Mutational analysis of a minibinder designed against an actinomycete YlxR family protein

The target was a YlxR family protein from Actinomycetes, with the sequence: MAHRPESPVRPDDVPSPGPVRTCIGCRARVTKSELLRVTAGSGPDGRPAVVPDPDGTAPGRGAHLHPTTGCYDLAVRRKAFSRALRISPGAGGVSSAPVGEYVASRAAAAPHEPSDPTDPLNRDWSNSS

The starting binder, a miniprotein of 63 residues, had the sequence: PYVEGLEYYSTRQLYRMLDRFKREGQYMNAYDTLMEIMDRPEPVDVEYMKRNYDYVEAKLDAQ

Backbone model:
Amino acid sequence: MAHRPESPVRPDDVPSPGPVRTCIGCRARVTKSELLRVTAGSGPDGRPAVVPDPDGTAPGRGAHLHPTTGCYDLAVRRKAFSRALRISPGAGGVSSAPVGEYVASRAAAAPHEPSDPTDPLNRDWSNSS
Amino acid sequence: PYVEGLEYYSTRQLYRMLDRFKREGQYMNAYDTLMEIMDRPEPVDVEYMKRNYDYVEAKLDAQ
């Protein structure tokens, strides 16, 4: 029998129903769906890198991060990407720039202008998905 | 070598393992144990966990 949850006597910690994960930047405990998964991969130069996995489909070990520049910067400062993913830094280190670029791109795209709140994503992007 | 299968230990066992890994200088295993504890549904003492993260990170940085 698992320990019965106590009454909320610890106001500085709020357990969530469902899968809980911790942001490797700010270390808040939240539901997994609020976080961006990141995984080990390769950068454009073929060197080891940390890459975003927004669909959660990449195999292997992952880590989770709020998709904000603040939490990205904290994770970089704490070397949390390589530590959480168990990536050995080689002579060139491990780049997290792909995650940084993803987070910055979301910040630029996520704030919708209030002039057209009913139009989901109709901009003329050069993305040929 | 780092530890496998942390999800199979009880939360009480994880706290004991955290203390052991810190004493033995196995700071990457301590880091992984902290992450597993933080993913458990039980409440945590936030200041205690912060002190453990700070300690373990400082040791890893010193390597």

The site was rich in arginine. Target R86, in a loop, met binder Y2, V3, E4 and D32, while target R83 and A84, in a helix, lay against binder M28, Y31, M35 and L60. Target strand residues R21, T22 and R29 received the end of the binder's second helix and the following loop. The binder's third helix reached target R27 through Y53 and E57, and target K79 and R83 through D61.

All structures were computational models of the complex, and all binding outcomes were predictions drawn from them, not measurements. Each variant was made from, and compared with, the best design so far, called the parent. Mutations always refer to the binder.

The first variant combined two loop mutations, Y2K and R40L. Y2 had rested on target R86, and the backbone of R40 had hydrogen-bonded to target R29. The pair was predicted to be deleterious. Both contacts survived and binder M28 reached target R86, but binder V3 and E4 lost their bonds to that arginine. A lysine beside it may have been repelled, although the two mutations were not separated.

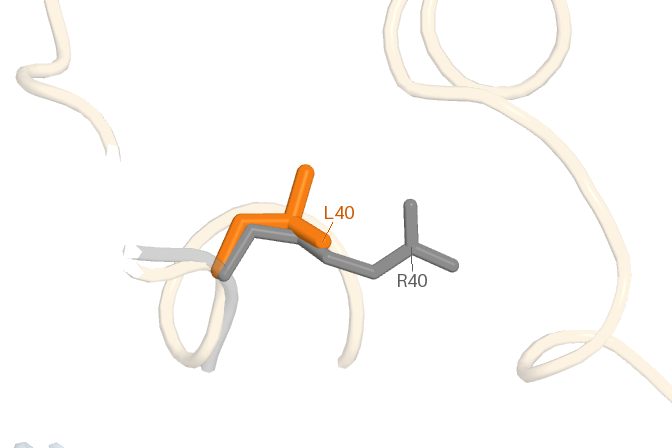
Binder R40L, with no target residue near enough to draw; close-ups show old side chains in gray, new ones in orange and target residues in blue. The close-ups each come from a single predicted structure, whose polar contacts are dashed; a bond that most other predictions lack is treated as absent in the text.

P43V replaced a loop proline that grazed target D13 and R29, and the accompanying Y53D removed a ring that lay against target R27. This variant was predicted to bind much more weakly. D53 formed a salt bridge with target R27 and V43 a backbone hydrogen bond to target R29, but the binder shifted, losing contacts with target T22, A84 and R86. The local gains apparently did not compensate for that movement.

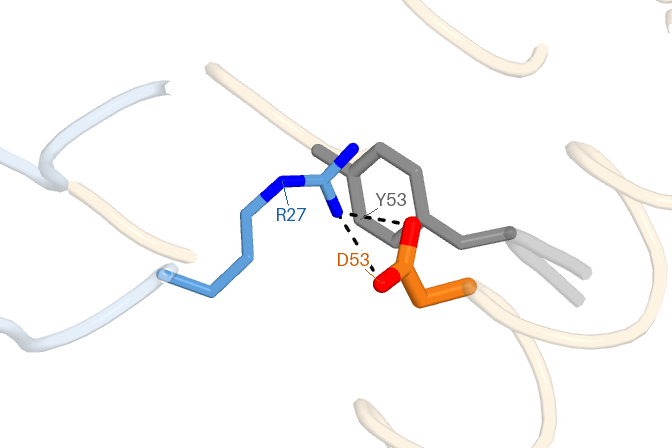
Binder Y53D beside target R27.

M38E altered the end of the second helix, where methionine packed against target T22 and R29 and bonded to both through its backbone. The result was a far poorer predicted binder. The pose moved, binder D39 lost its hydrogen bonds to target T22, and binder E4 its salt bridge with target R86. Despite the nearby arginines, E38 formed no salt bridge, suggesting that its charge went uncompensated.

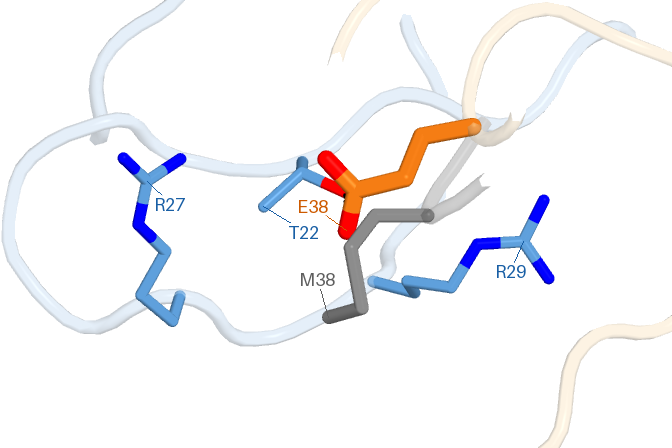
Binder M38E with target T22, R27 and R29.

R12L, at a first-helix position with no stable target contact, was paired with D61E, whose aspartate bridged target K79 and R83. Together they were predicted to be strongly deleterious. E61 kept both salt bridges, yet binder D39 again lost its hydrogen bonds to target T22. Contacts at the mutated positions did not explain this.

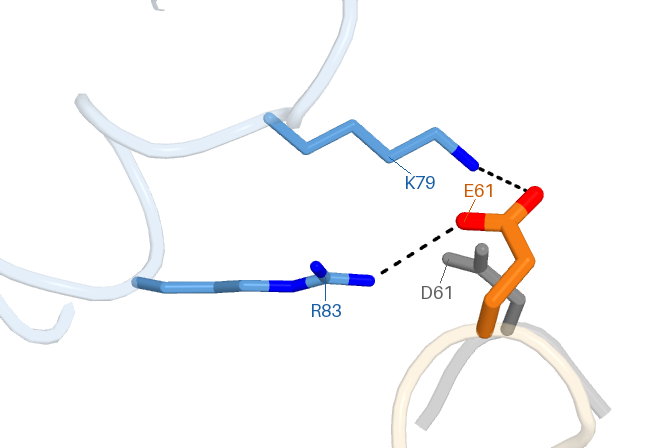
Binder D61E with target K79 and R83.

E57Q neutralized the third-helix glutamate that formed a salt bridge with target R27. Predicted binding was much weaker, and the binder could no longer be placed with confidence. Because glutamine is nearly the same size as glutamate, the missing negative charge was the likely cause.

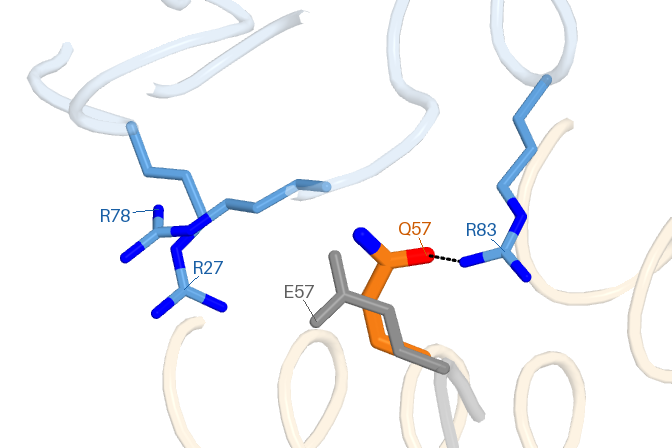
Binder E57Q amid target R27, R78 and R83.

E4K, D45Y and L60G were introduced together. E4 had paired with target R86, the loop residue D45 had no lasting partner, and L60 had packed against target R83. The combination was predicted to be highly deleterious and gave no reliable pose. Reversing a charge beside an arginine and putting glycine into a helix were both plausible causes.

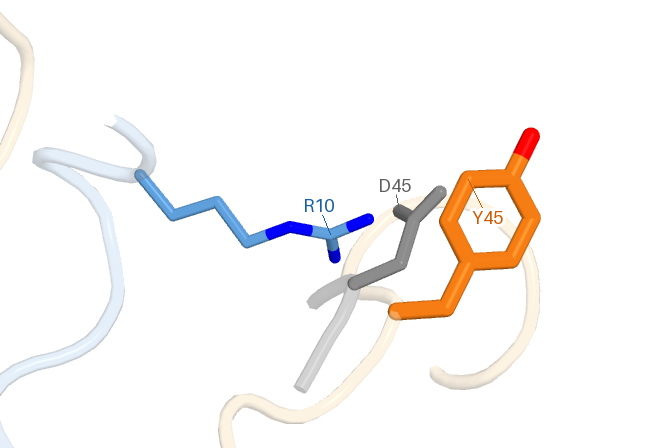
Binder D45Y near target R10, with the variant superimposed on the parent's pose.

R12E reversed a charge that made no consistent target contact, while P43K replaced the proline at the fringe of target D13 and R29. This variant was expected to bind far more weakly, and its placement was uncertain. Lysine may have been repelled by target R29, or binder R12 may have supported the fold.

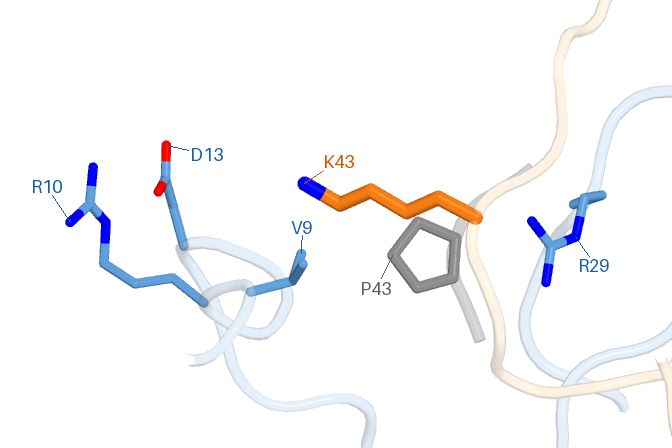
Binder P43K with target V9, R10, D13 and R29.

P41F and V44F put two aromatic rings into the same loop. P41 had only brushed target R29, whereas V44 packed against it and made a backbone hydrogen bond to target D13. A much poorer predicted binder resulted, with no dependable pose. The rings may have crowded the arginine, or the loop may have needed the proline's rigidity.

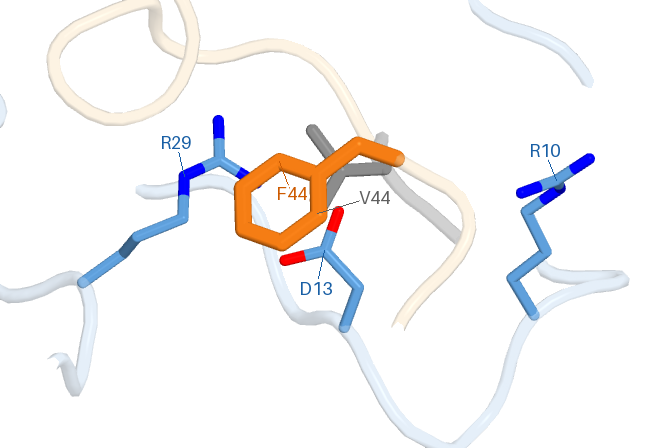
Binder V44F with target R10, D13 and R29, with the variant superimposed on the parent's pose.

Y31A truncated the second-helix tyrosine that lay against target R83. This single mutation was predicted to be severely deleterious and left the binder's position unresolved. An aromatic ring offers a broad surface for an arginine side chain, which alanine presumably could not replace.

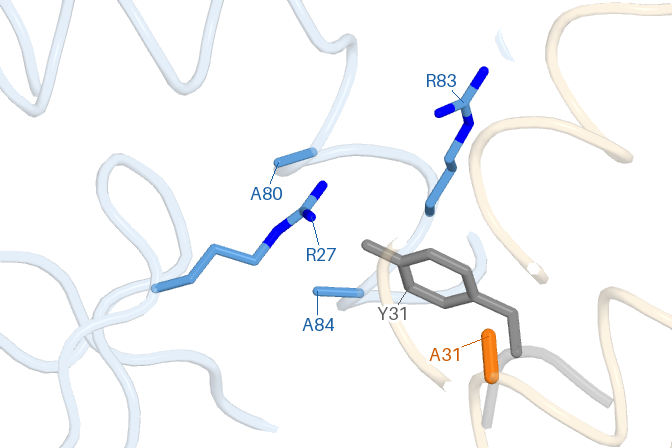
Binder Y31A with target R27, A80, R83 and A84.

E4D, M28D and M38N changed, respectively, the salt bridge to target R86, the packing on target R83, and the contacts with target T22 and R29. The variant was predicted to bind more weakly. N38 hydrogen-bonded to target T22, but D4 had no steady partner and D28 only skimmed target R86. Aspartate at position 4 may have been too short to reach the arginine.

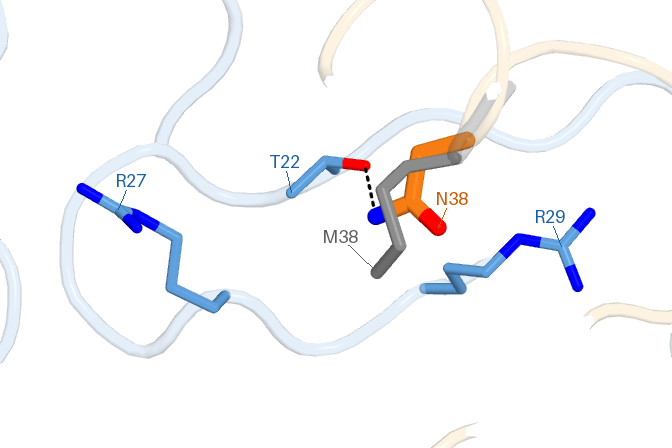
Binder M38N with target T22, R27 and R29.

D32L replaced a second-helix aspartate that formed salt bridges with target R61 and R86. The mutation was predicted to be beneficial, and this variant became the parent. Leucine gave up both bridges and packed against target R86 instead. Arginine has a long hydrocarbon stem, and covering it was probably worth more here than ion pairs, which carry a cost in displaced water.

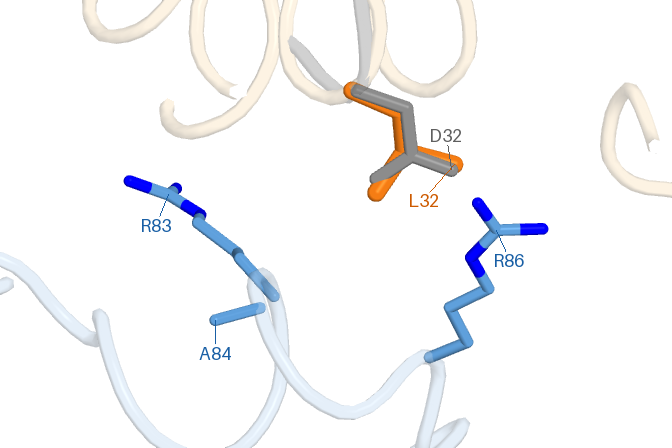
Binder D32L with target R83, A84 and R86.

M38N was then made alone in this parent, where the methionine touched target T22, R29 and W125. It was predicted to bind much more weakly. N38 hydrogen-bonded to target T22 but did not reach the tryptophan, and the pose shifted. Binder D54 gained a salt bridge with target R27, while binder D61 lost its bridge to target K79. In this background, the methionine's bulk seemed to help seat the binder.

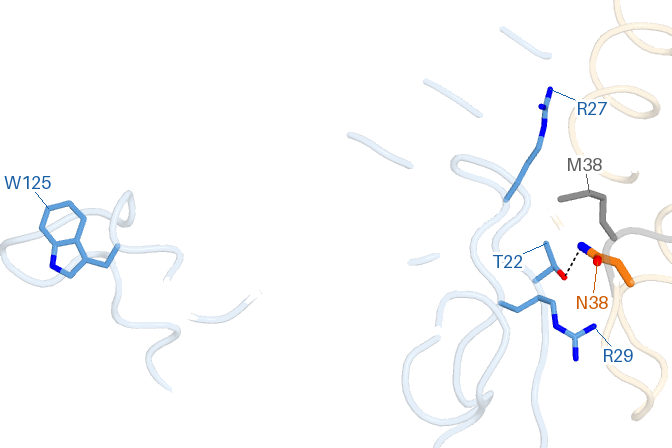
Binder M38N with target T22, R27, R29 and W125.

P43W exchanged the proline, in marginal contact with target R29, for the largest aromatic side chain. The change was predicted to be neutral, and the parent was retained. Tryptophan found no steady target contact, suggesting that this position lay outside the working interface.

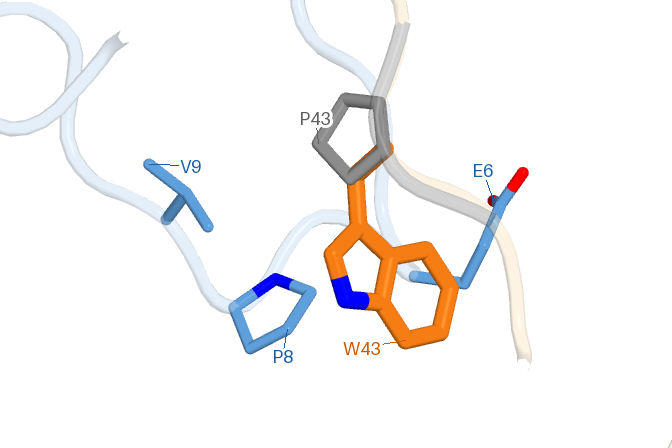
Binder P43W near target E6, P8 and V9.

E42G was combined with K50N. The loop residue E42 had bonded to target R29 through its backbone, and K50, in the third helix, had touched target S128. The pair was predicted to bind more tightly and was carried forward. G42 kept the backbone bond, N50 lightly touched target R27, and binder D54 gained a salt bridge with that arginine. Removing a nearby positive charge may have favored the bridge, or glycine may have relaxed the loop; neither mutation was tested alone.

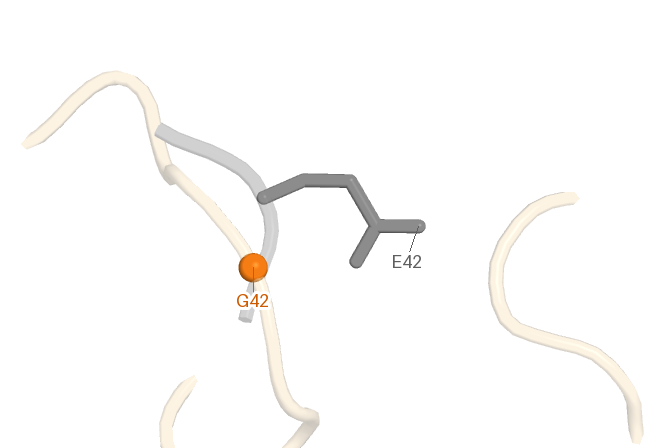
Binder E42G, with no target residue near enough to draw.

E4R, Y53R and E57S came next. In the parent, E4 bridged target R61 and R86, while Y53 packed on target R27 and E57 paired with it. The set was predicted to be strongly deleterious, and no trustworthy pose emerged. Two acids had been removed and two arginines added opposite a basic surface, making repulsion a likely explanation.

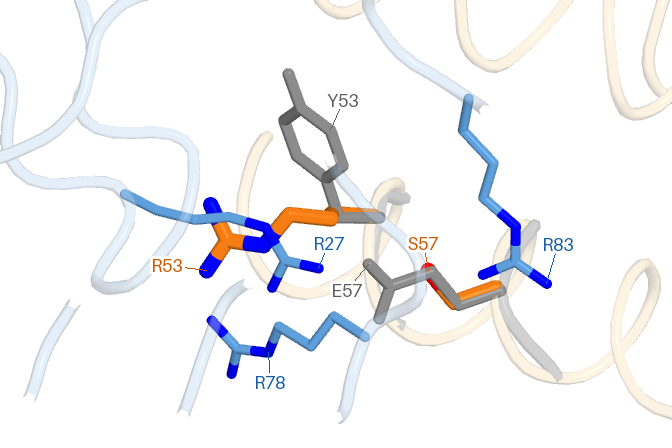
Binder Y53R and E57S with target R27, R78 and R83, with the variant superimposed on the parent's pose.

V3K, D39E and R40L were made together. The backbones of V3 and R40 had bonded to target R86 and R29, respectively, and D39 had packed on target R21 and hydrogen-bonded to target T22, including its backbone. This was a far poorer predicted binder. L40 kept its bond, but E39 retained only the packing, K3 merely grazed target R61, and binder Y2, V3 and E4 no longer held target R86. Glutamate was probably too long for the threonine site, and lysine may have disturbed the N-terminal loop.

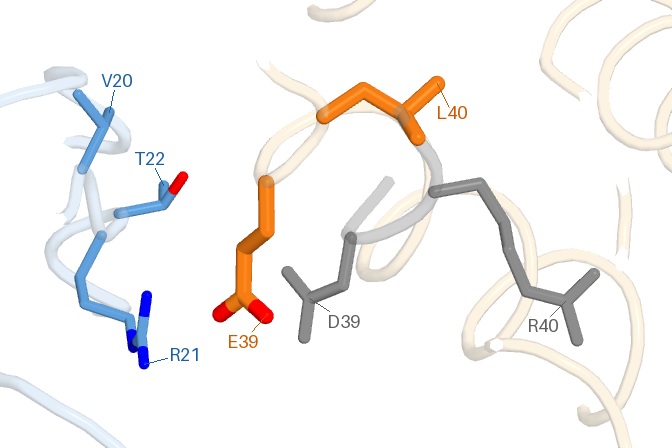
Binder D39E and R40L with target V20, R21 and T22.

M28D, M38N and Y53F replaced side chains that packed on target R83, on target T22 and R29, and on target R27, respectively. The combination was predicted to be beneficial and became the parent. D28 made no stable contact, and F53 still lay against target R27. N38 hydrogen-bonded to target T22 and to the backbone of target R27 while keeping its contacts with target R29. Binder Y31 and L32 now packed on target A84, and binder M35 moved from that alanine to target T22. The bond to the R27 backbone had not appeared in either earlier N38 variant, so the asparagine's value probably depended on its surroundings, and no single mutation could be credited.

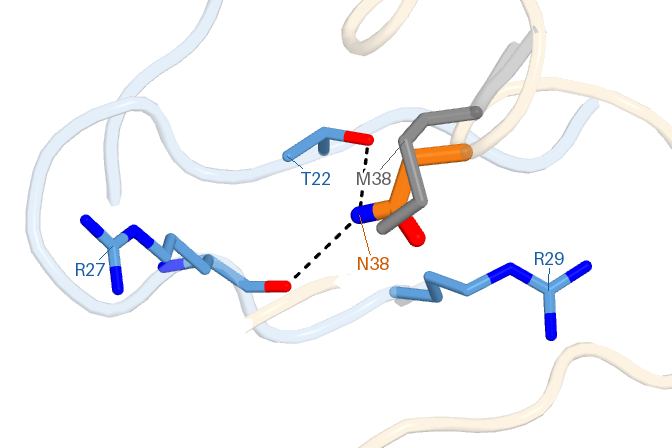
Binder M38N beside target T22, R27 and R29.

L32F, R40H and F53Y altered the leucine lying on target A84 and R86, the loop residue whose backbone bonded to target R29, and the ring on target R27. Predicted binding was weaker. H40 and Y53 preserved their contacts, but F32 packed only on target R86 and the pose shifted. Binder M35 left target T22 and I24 for A84, and binder N38 lost its bond to the backbone of target R27. The larger residue at position 32 may have displaced the helix, though the other mutations could have contributed.

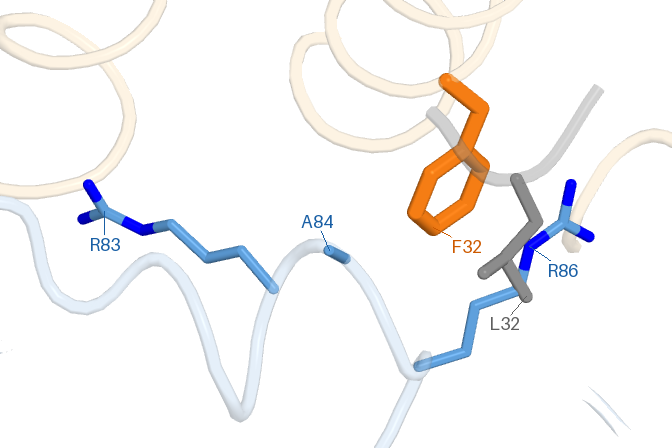
Binder L32F with target R83, A84 and R86.

N38Q added one methylene to the asparagine that bonded to target T22 and to the backbone of target R27. The mutation was predicted to be deleterious. Q38 packed against target T22 and R29 and kept its backbone bond to the latter, but both side-chain hydrogen bonds were lost, as was the packing of binder M35 on target T22. The longer amide apparently overshot its partners.

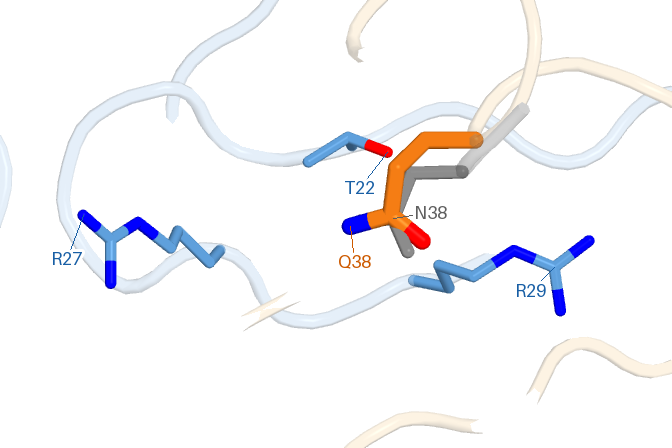
Binder N38Q with target T22, R27 and R29.

The best design overall carried M28D, D32L, M38N, E42G, K50N and Y53F. It had a confidently modeled interface and was predicted to bind far more tightly than the starting design. Its sequence was: PYVEGLEYYSTRQLYRMLDRFKREGQYDNAYLTLMEINDRPGPVDVEYMNRNFDYVEAKLDAQ

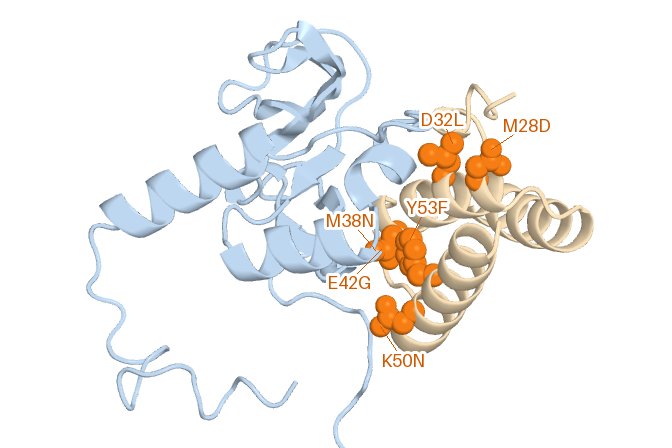
The final complex, with the target in pale blue, the binder in pale orange and side chains that differ from the start as orange spheres.

Overall, the predictions favored a binder that met this target's arginines with both well-placed acids and nonpolar packing. Glutamate at binder position 57, opposite target R27, had the clearest support among the acids, with E4, D54 and D61 supplying further salt bridges to target R86, R27, K79 and R83. The favored packing residues were an aromatic ring at position 31 against target R83 and A84, leucine at 32 against target A84 and R86, and a ring at 53 against target R27, accompanied by binder M35 and L60. At target T22, the models preferred short polar side chains: aspartate at binder position 39 and, only in the final background, asparagine at 38. Binder positions 40 and 42 held target R29 through their backbones and kept those bonds when substituted.

The predictions disfavored neutralizing binder E57, truncating Y31, and placing glutamate or glutamine at 38. With less certainty, since the mutations came in groups, they also argued against adding positive charge to the N-terminal loop or near target R27, lengthening D39, and putting bulky rings at 32, 41 or 44. Acids were not favored everywhere on this basic surface: at position 32, leucine was predicted to serve better than an aspartate paired with two arginines.